The target is a LAGLIDADG domain-containing homing endonuclease protein from the Parcubacteria group.

Target sequence: MDKTQSQTISGDYIAGFVDGEGCFDLQFRRDVRRERKNKPVYYGWKCQFVIVTRKDDEDLLKKIQANLGCGAIYLARGDQVRYSVQDIDNLHNITVPFFRRNSLHGKKKQDFELWAEAIEIIYRNKGKFMRKWVKSDFTRIINIHESMQKFKAKRPQGLKWISIARSITETIK

Starting minibinder: RRPVPENLDIDAMGVEVEALGRRGPNGEPIIEVTVPPDTPPAIARLFATMAEADSDDDDVEVVVRRR

Co-folded model of the target and the binder:
């Protein structure tokens, strides 16, 4: 009983905080699994919801984590802590519905709407090799990525790999 | 040689990637991607794009050759 009271903050408070401090991220990434034998390489669409704060604000991230019921908190460089939701099931079933119920009102509202559409695309193609996706889905997520980049300053890593995504689209029947 | 990405369903048999000794007109490195003669053009372009993206240089020329 007391744990619930001490850990609860309103969903609207979280949405207001995220309007200022949150990030809805969509990237096409090249990942190397260096921990595995042969260090396999994967390309793929990665989504995440991220909040980065100073370490002395970690308790706020813990309250957000408790409210959402998902995500991980870990130490980041420079005495920062990071809350992140990366799992597509959690993004689709928890994070997107959360911000449907607790609306954003600032500049991140448009980012969220584009990002939520990308999550729907990734979710409905879950478990498929990228060349087996519905082609219009792959084209659309590339366009979403481009639209989201127009509202950001620089994304060096995202720009490097997106040309591969465009080439993959041409191989989808 | 770089591994074929495991989550792409493509056949890399007979594909070769080689850094050539000669340079392009602006001094850029040249990477040659050799593909089997029956490789679909979109697949050949994908291999070329991956080779360009995997280069340590921002200014690389990639050429495609059919075996």
């Amino acid at each position: 009983m007391d744990k619930t009271q001490s850990q609860t903050i309103s969903g609207d408070y979280i949405a207001g905080f995220v309007d200022g401090e949150g990030c809805f991220d969509l990237q096409f990434r090249r990942d190397v699994r260096r921990e595995r034998k042969n260090k396999p390489v994967y390309y793929g669409w990665k989504c995440q919801f991220v909040i980065v704060t100073r370490k002395d604000d970690e308790d706020l991230l813990k309250k957000i984590q408790a409210n959402l019921g998902c995500g991980a908190i870990y130490l980041a460089r420079g005495d920062q802590v990071r809350y992140s939701v990366q799992d597509i099931d959690n993004l689709h079933n928890i994070t997107v519905p959360f911000f449907r119920r607790n609306s954003l009102h600032g500049k991140k509202k448009q980012d969220f709407e584009l990002w939520a559409e990308a999550i729907e695309i990734i979710y409905r193609n879950k478990g498929k090799f990228m060349r087996k996706w519905v082609k219009s889905d792959f084209t659309r997520i590339i366009n979403i990525h481009e639209s989201m980049q127009k509202f950001k300053a620089k994304r060096p890593q995202g720009l490097k790999w997106i040309s591969i995504a465009r080439s993959i689209t041409e191989t989808i029947k | 040689r770089r591994p074929v990405p495991e989550n792409l369903d493509i056949d890399a048999m007979g594909v070769e990637v080689e850094a050539l000794g000669r340079r392009g007109p602006n001094g850029e490195p040249i990477i040659e991607v050799t593909v089997p003669p029956d490789t679909p053009p979109a697949i050949a372009r994908l291999f070329a794009t991956m080779a360009e993206a995997d280069s340590d240089d921002d200014d690389v020329e990639v050429v495609v050759r059919r075996r």

All structures and binding effects here are computed and would need confirming by experiment.

Trial 1 is Arg45Glu, in the binder's first helix, where the arginine forms a salt bridge with target Glu170. The substitution likely disfavors complex formation strongly. No reliable pose emerges, probably because an attractive charge pair becomes a repulsive one.

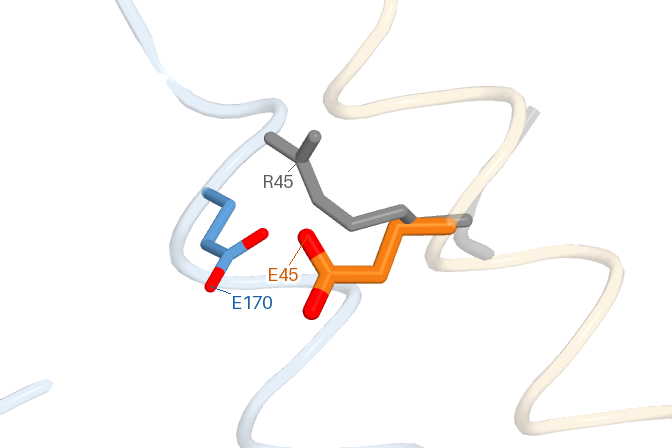
Arg45Glu overlaid on the earlier pose beside target Glu170, with the old side chain gray, the new one orange and target residues blue. Only one of the repeated predictions is pictured each time, with dashes for its possible hydrogen bonds; only those that persist from model to model count as bonds in the text.

Trial 2 returns to the starting design for Ala42Gly. This helical alanine rests against target Glu170 and Thr171. Introducing glycine is predicted to lower binding sharply. The binder's placement becomes uncertain; losing the methyl group may both remove packing and loosen the helix.

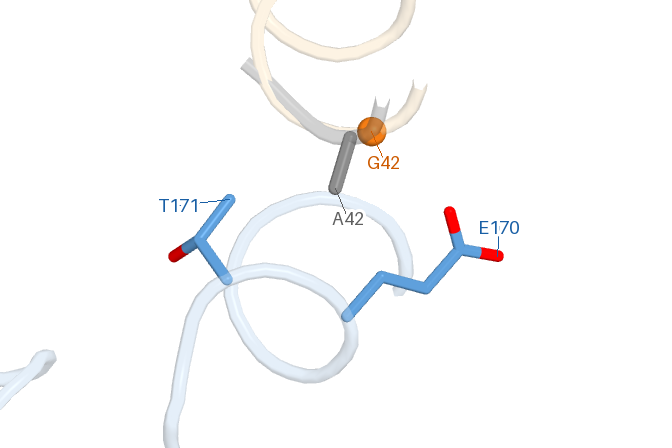
Ala42Gly on the earlier pose, with target Glu170 and Thr171.

Trial 3 makes Ile10Met in the binder's N-terminal loop, where isoleucine lies against target Arg131. The substitution gives a predicted affinity that is badly compromised. There is no dependable pose to inspect. Both residues are hydrophobic, so isoleucine's branched, less flexible shape may be what counts.

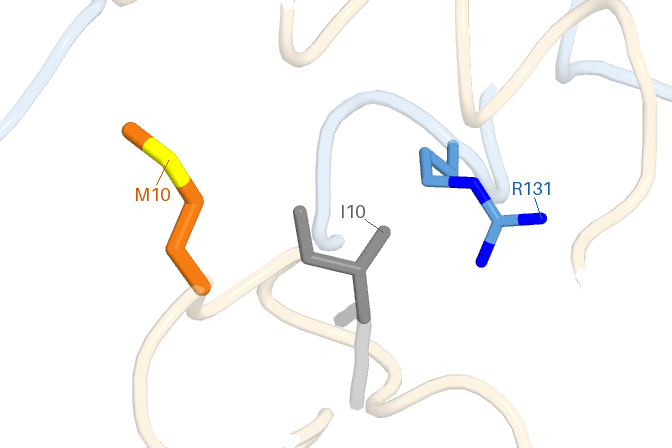
Ile10Met on the earlier pose, with target Arg131.

Trial 4 is Leu46Tyr, at a helix position touching target Ser167, Ile168 and Thr171. The binder is now expected to bind far less readily. Its new contacts cannot be assigned, but a large ring with a polar tip plausibly fits poorly where the two helices meet.

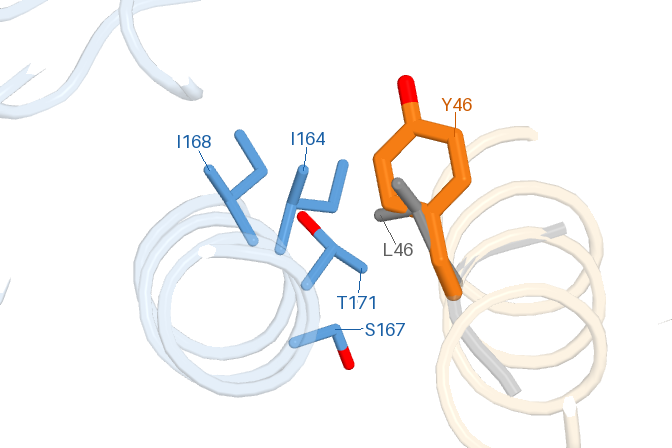
Leu46Tyr on the earlier pose, with target Ile164, Ser167, Ile168 and Thr171.

Trial 5, Leu8Glu, replaces a loop leucine that meets target Ile168. It likely weighs heavily against complex formation. No convincing pose results, and a carboxylate is presumably a poor replacement for leucine's fit against a nonpolar side chain.

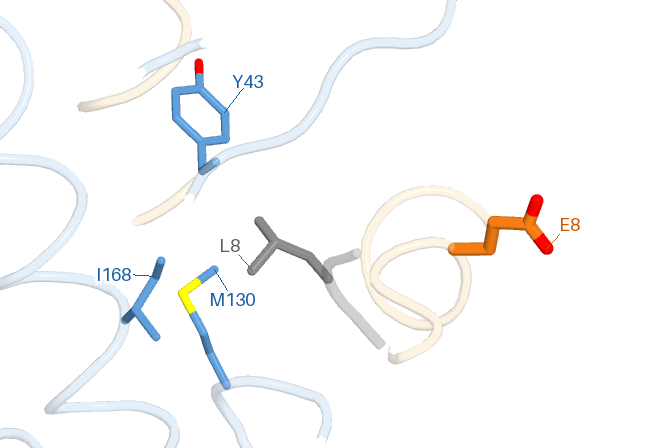
Leu8Glu on the earlier pose, with target Tyr43, Met130 and Ile168.

Trial 6 is Glu6Tyr. The loop glutamate contacts target Pro40 and Tyr42 and shares a backbone-to-backbone hydrogen bond with target Val41. Introducing tyrosine is predicted to leave binding about the same. Tyr6 keeps only the Tyr42 contact, while target Tyr43 exchanges binder Pro5 for Leu8 as a partner. The gains and losses may roughly cancel, and the starting design remains the best design so far.

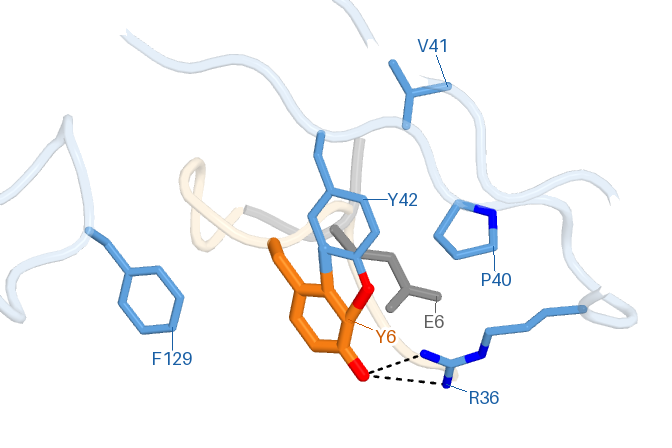
Glu6Tyr with target Pro40, Val41 and Tyr42.

Trial 7 makes Asn7Gly. This loop asparagine sits against target Tyr42 and hydrogen-bonds to the backbone of target Tyr43. With glycine, the computed affinity is severely compromised. The pose is unresolved, perhaps because the side-chain hydrogen bond is gone and the loop is more flexible.

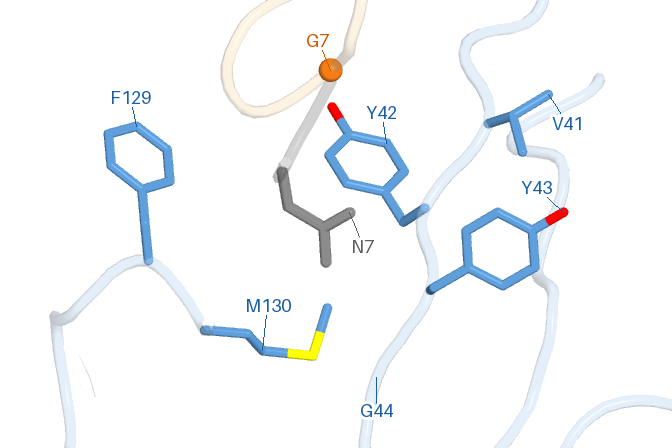
Asn7Gly on the earlier pose, with target Tyr42, Tyr43 and their neighbors.

Trial 8, Asn7Leu, changes the same link to target Tyr42 and Tyr43. The modelled binder now engages the target much less readily. Again no trustworthy pose appears. Leucine is close to asparagine in size but lacks its amide, suggesting that bulk cannot replace the hydrogen bond.

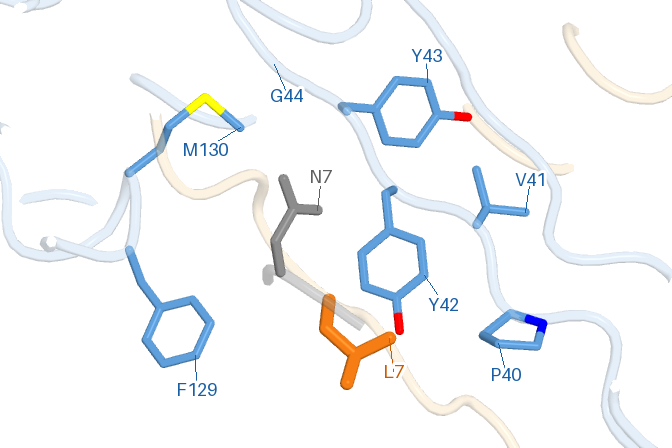
Asn7Leu with target Tyr42, Tyr43, Phe129 and Met130.

Trial 9 is Asp9Tyr, at a loop residue that touches target Phe129 and has a backbone hydrogen bond with target Arg131. Complex formation is likely much disfavored. The binder cannot be placed reliably. Removing a negative charge near target Arg131 and Lys132 may cost attraction, and the ring may crowd the loop.

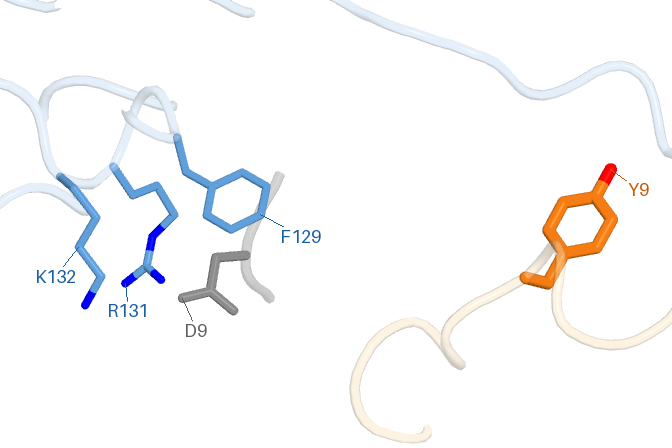
Asp9Tyr on the earlier pose, with target Phe129, Arg131 and Lys132.

Trial 10, Ala53Trp, replaces a helical alanine nestled against target Trp161 and Ile164. Introducing tryptophan is expected to lower binding greatly. No clear bound arrangement is found, probably because a space suited to a methyl group cannot hold an indole.

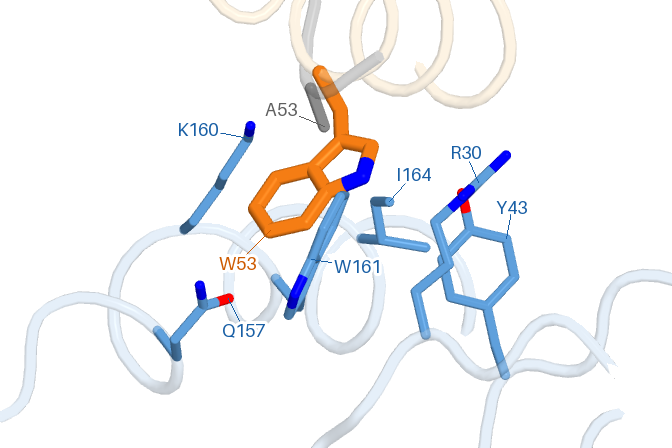
Ala53Trp on the earlier pose, with target Lys160, Trp161 and Ile164.

Trial 11 makes Asp54Tyr at the end of the helix, where aspartate forms a salt bridge with target Arg30. The substitution gives a much poorer predicted affinity. The pose is uncertain, and loss of the charge pair is a likely cause. The starting design is still the best design so far.

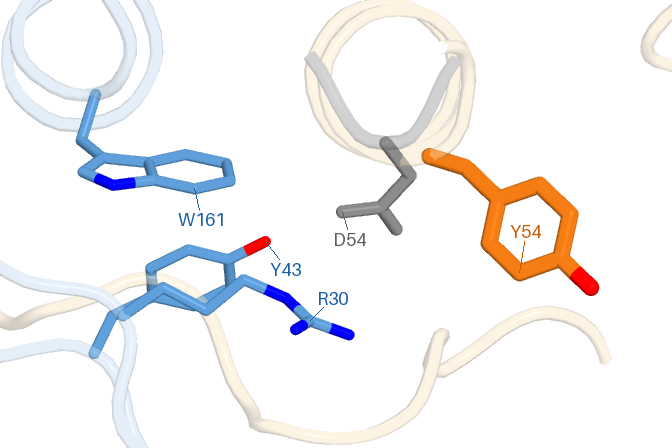
Asp54Tyr on the earlier pose, with target Arg30, Tyr43 and Trp161.

Trial 12 is Glu52Trp, at a helix position with no consistent target contact. The binder is now predicted to bind more readily. Trp52 lies against target Lys160 and makes a backbone hydrogen bond with it. That lysine also gains packing from binder Ala53 and a backbone hydrogen bond with binder Ser55, while binder Leu8 reaches target Arg131. The broad indole probably covers the hydrocarbon part of the lysine and helps seat this end of the helix. Glu52Trp is carried forward in the best design so far.

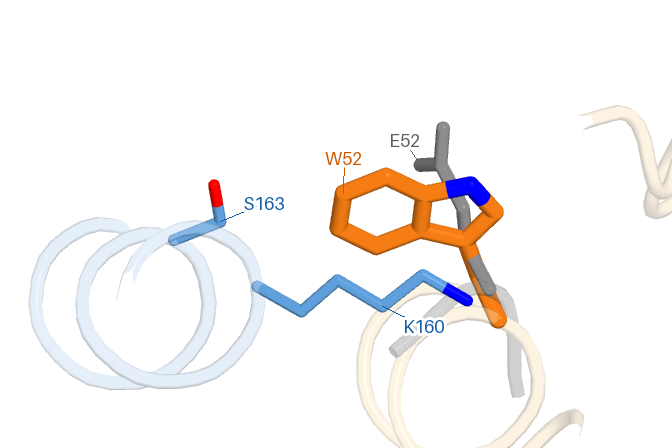
Glu52Trp with target Lys160 and Ser163.

Trial 13 adds Asn7Asp to that design, changing the residue that contacts target Tyr42 and the Tyr43 backbone. This likely disfavors complex formation by a wide margin. Asp7 only grazes target Arg131. Binder Pro5 leaves target Tyr43, and binder Glu6 loses target Pro40 and Val41 while picking up Phe129. Aspartate keeps asparagine's shape, but its side chain cannot donate a hydrogen bond. Together with the glycine and leucine results, this points to the amide as an anchor for the loop.

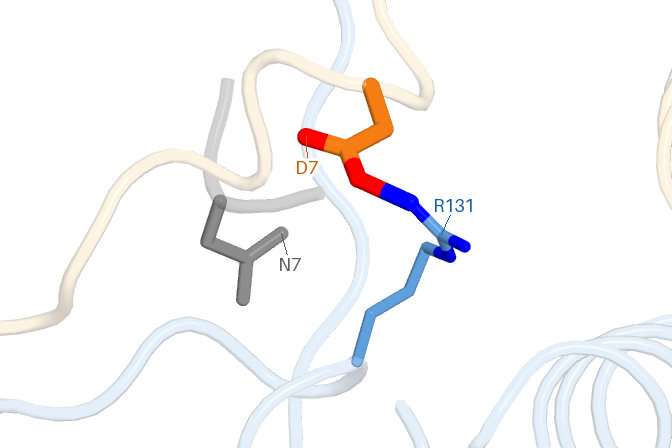
Asn7Asp beside target Arg131, with the old binder overlaid on the new pose.

Trial 14 makes Leu8Ile in the Glu52Trp design, where leucine touches target Arg131 and Ile168. Introducing the isomer is predicted to lower binding steeply. The binder shifts, and Ile8 meets target Tyr43 instead. Binder Pro3 and Val4 reach target Ile122 and Gly127, Pro5 moves from target Tyr43 to Tyr42, and Glu6 lets go of target Pro40 and Val41. Hydrophobicity alone seems insufficient here: neither isoleucine nor glutamate reproduces leucine's branched, nonpolar tip.

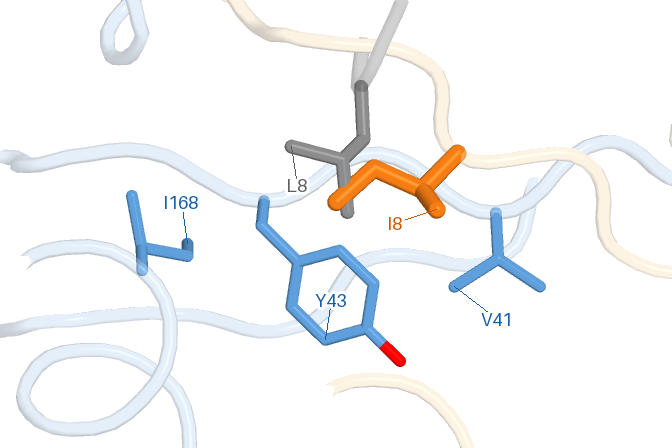
Leu8Ile near target Val41, Tyr43 and Ile168, with the old binder overlaid on the new pose.

Trial 15 is Asp54Glu, again in the Glu52Trp design, where aspartate pairs with target Arg30 and hydrogen-bonds to target Tyr43. Introduced into the binder, it gives an improved computed affinity. Glu54 keeps both interactions and adds packing against target Arg30 and Trp161. The extra methylene plausibly supplies reach and contact surface while preserving the charge that tyrosine lacks. Asp54Glu joins the best design so far.

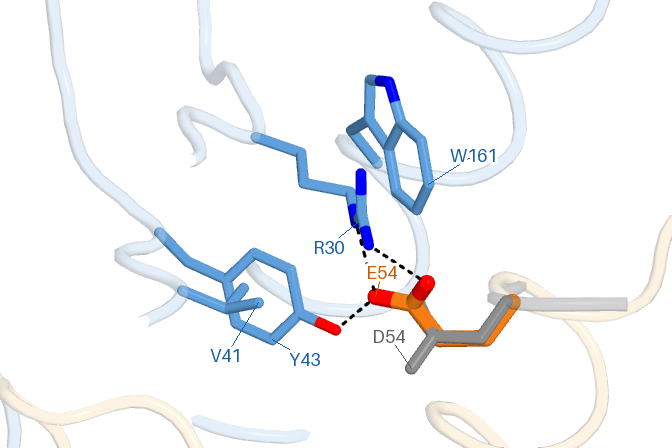
Asp54Glu with target Arg30, Val41, Tyr43 and Trp161.

Trial 16, Glu54Pro, replaces that glutamate where it engages target Arg30, Tyr43 and Trp161. The binder is now expected to bind much less readily. No reliable pose remains. Proline, like tyrosine, cannot form the salt bridge, and it may also distort the end of the helix.

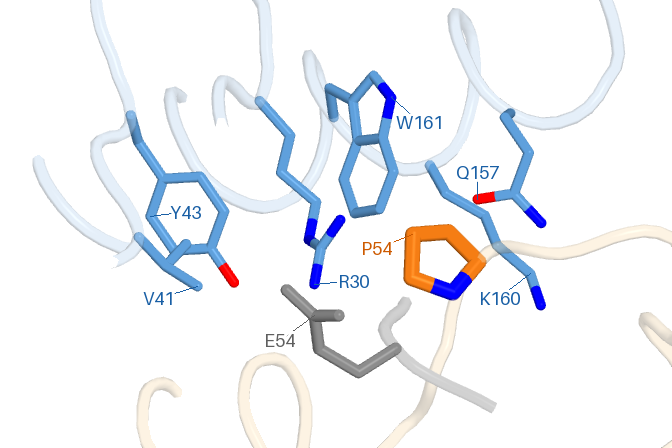
Glu54Pro on the earlier pose, with target Arg30, Tyr43 and Trp161.

The best design overall is Glu52Trp+Asp54Glu, which has a confidently modelled interface and is predicted to bind far better than the starting design.

Final sequence: RRPVPENLDIDAMGVEVEALGRRGPNGEPIIEVTVPPDTPPAIARLFATMAWAESDDDDVEVVVRRR

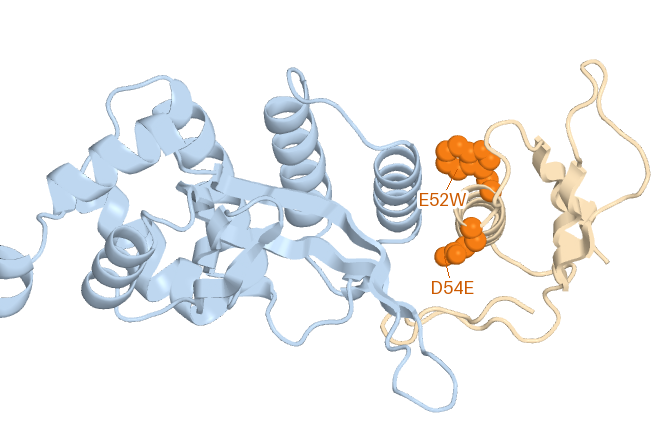
The final complex, with the target pale blue, the binder pale orange and the side chains of Glu52Trp+Asp54Glu as orange spheres.

The predictions favor a binder that holds this target with both a loop and a helix. In the loop, they favor the Asn7 amide at the backbone of target Tyr43, Leu8 against target Ile168 and Arg131, and branched Ile10 against that same arginine. Position 9 suits aspartate, which in the final model forms salt bridges with target Arg131 and Lys132. Position 6 accepts either glutamate or tyrosine.

Along the helix, they favor alanine at 42 and 53, leucine at 46 against target Ser167, Ile168 and Thr171, and tryptophan at 52 over target Lys160. Charges do best when complementary, with binder Arg45 facing target Glu170 and binder Glu54 reaching target Arg30. The models argue against breaking those pairs, placing large aromatics at 9, 46, 53 or 54, or using glycine at 7 or 42 or proline at 54. At loop positions 7, 8 and 10, even the conservative substitutions tried carry a large predicted cost.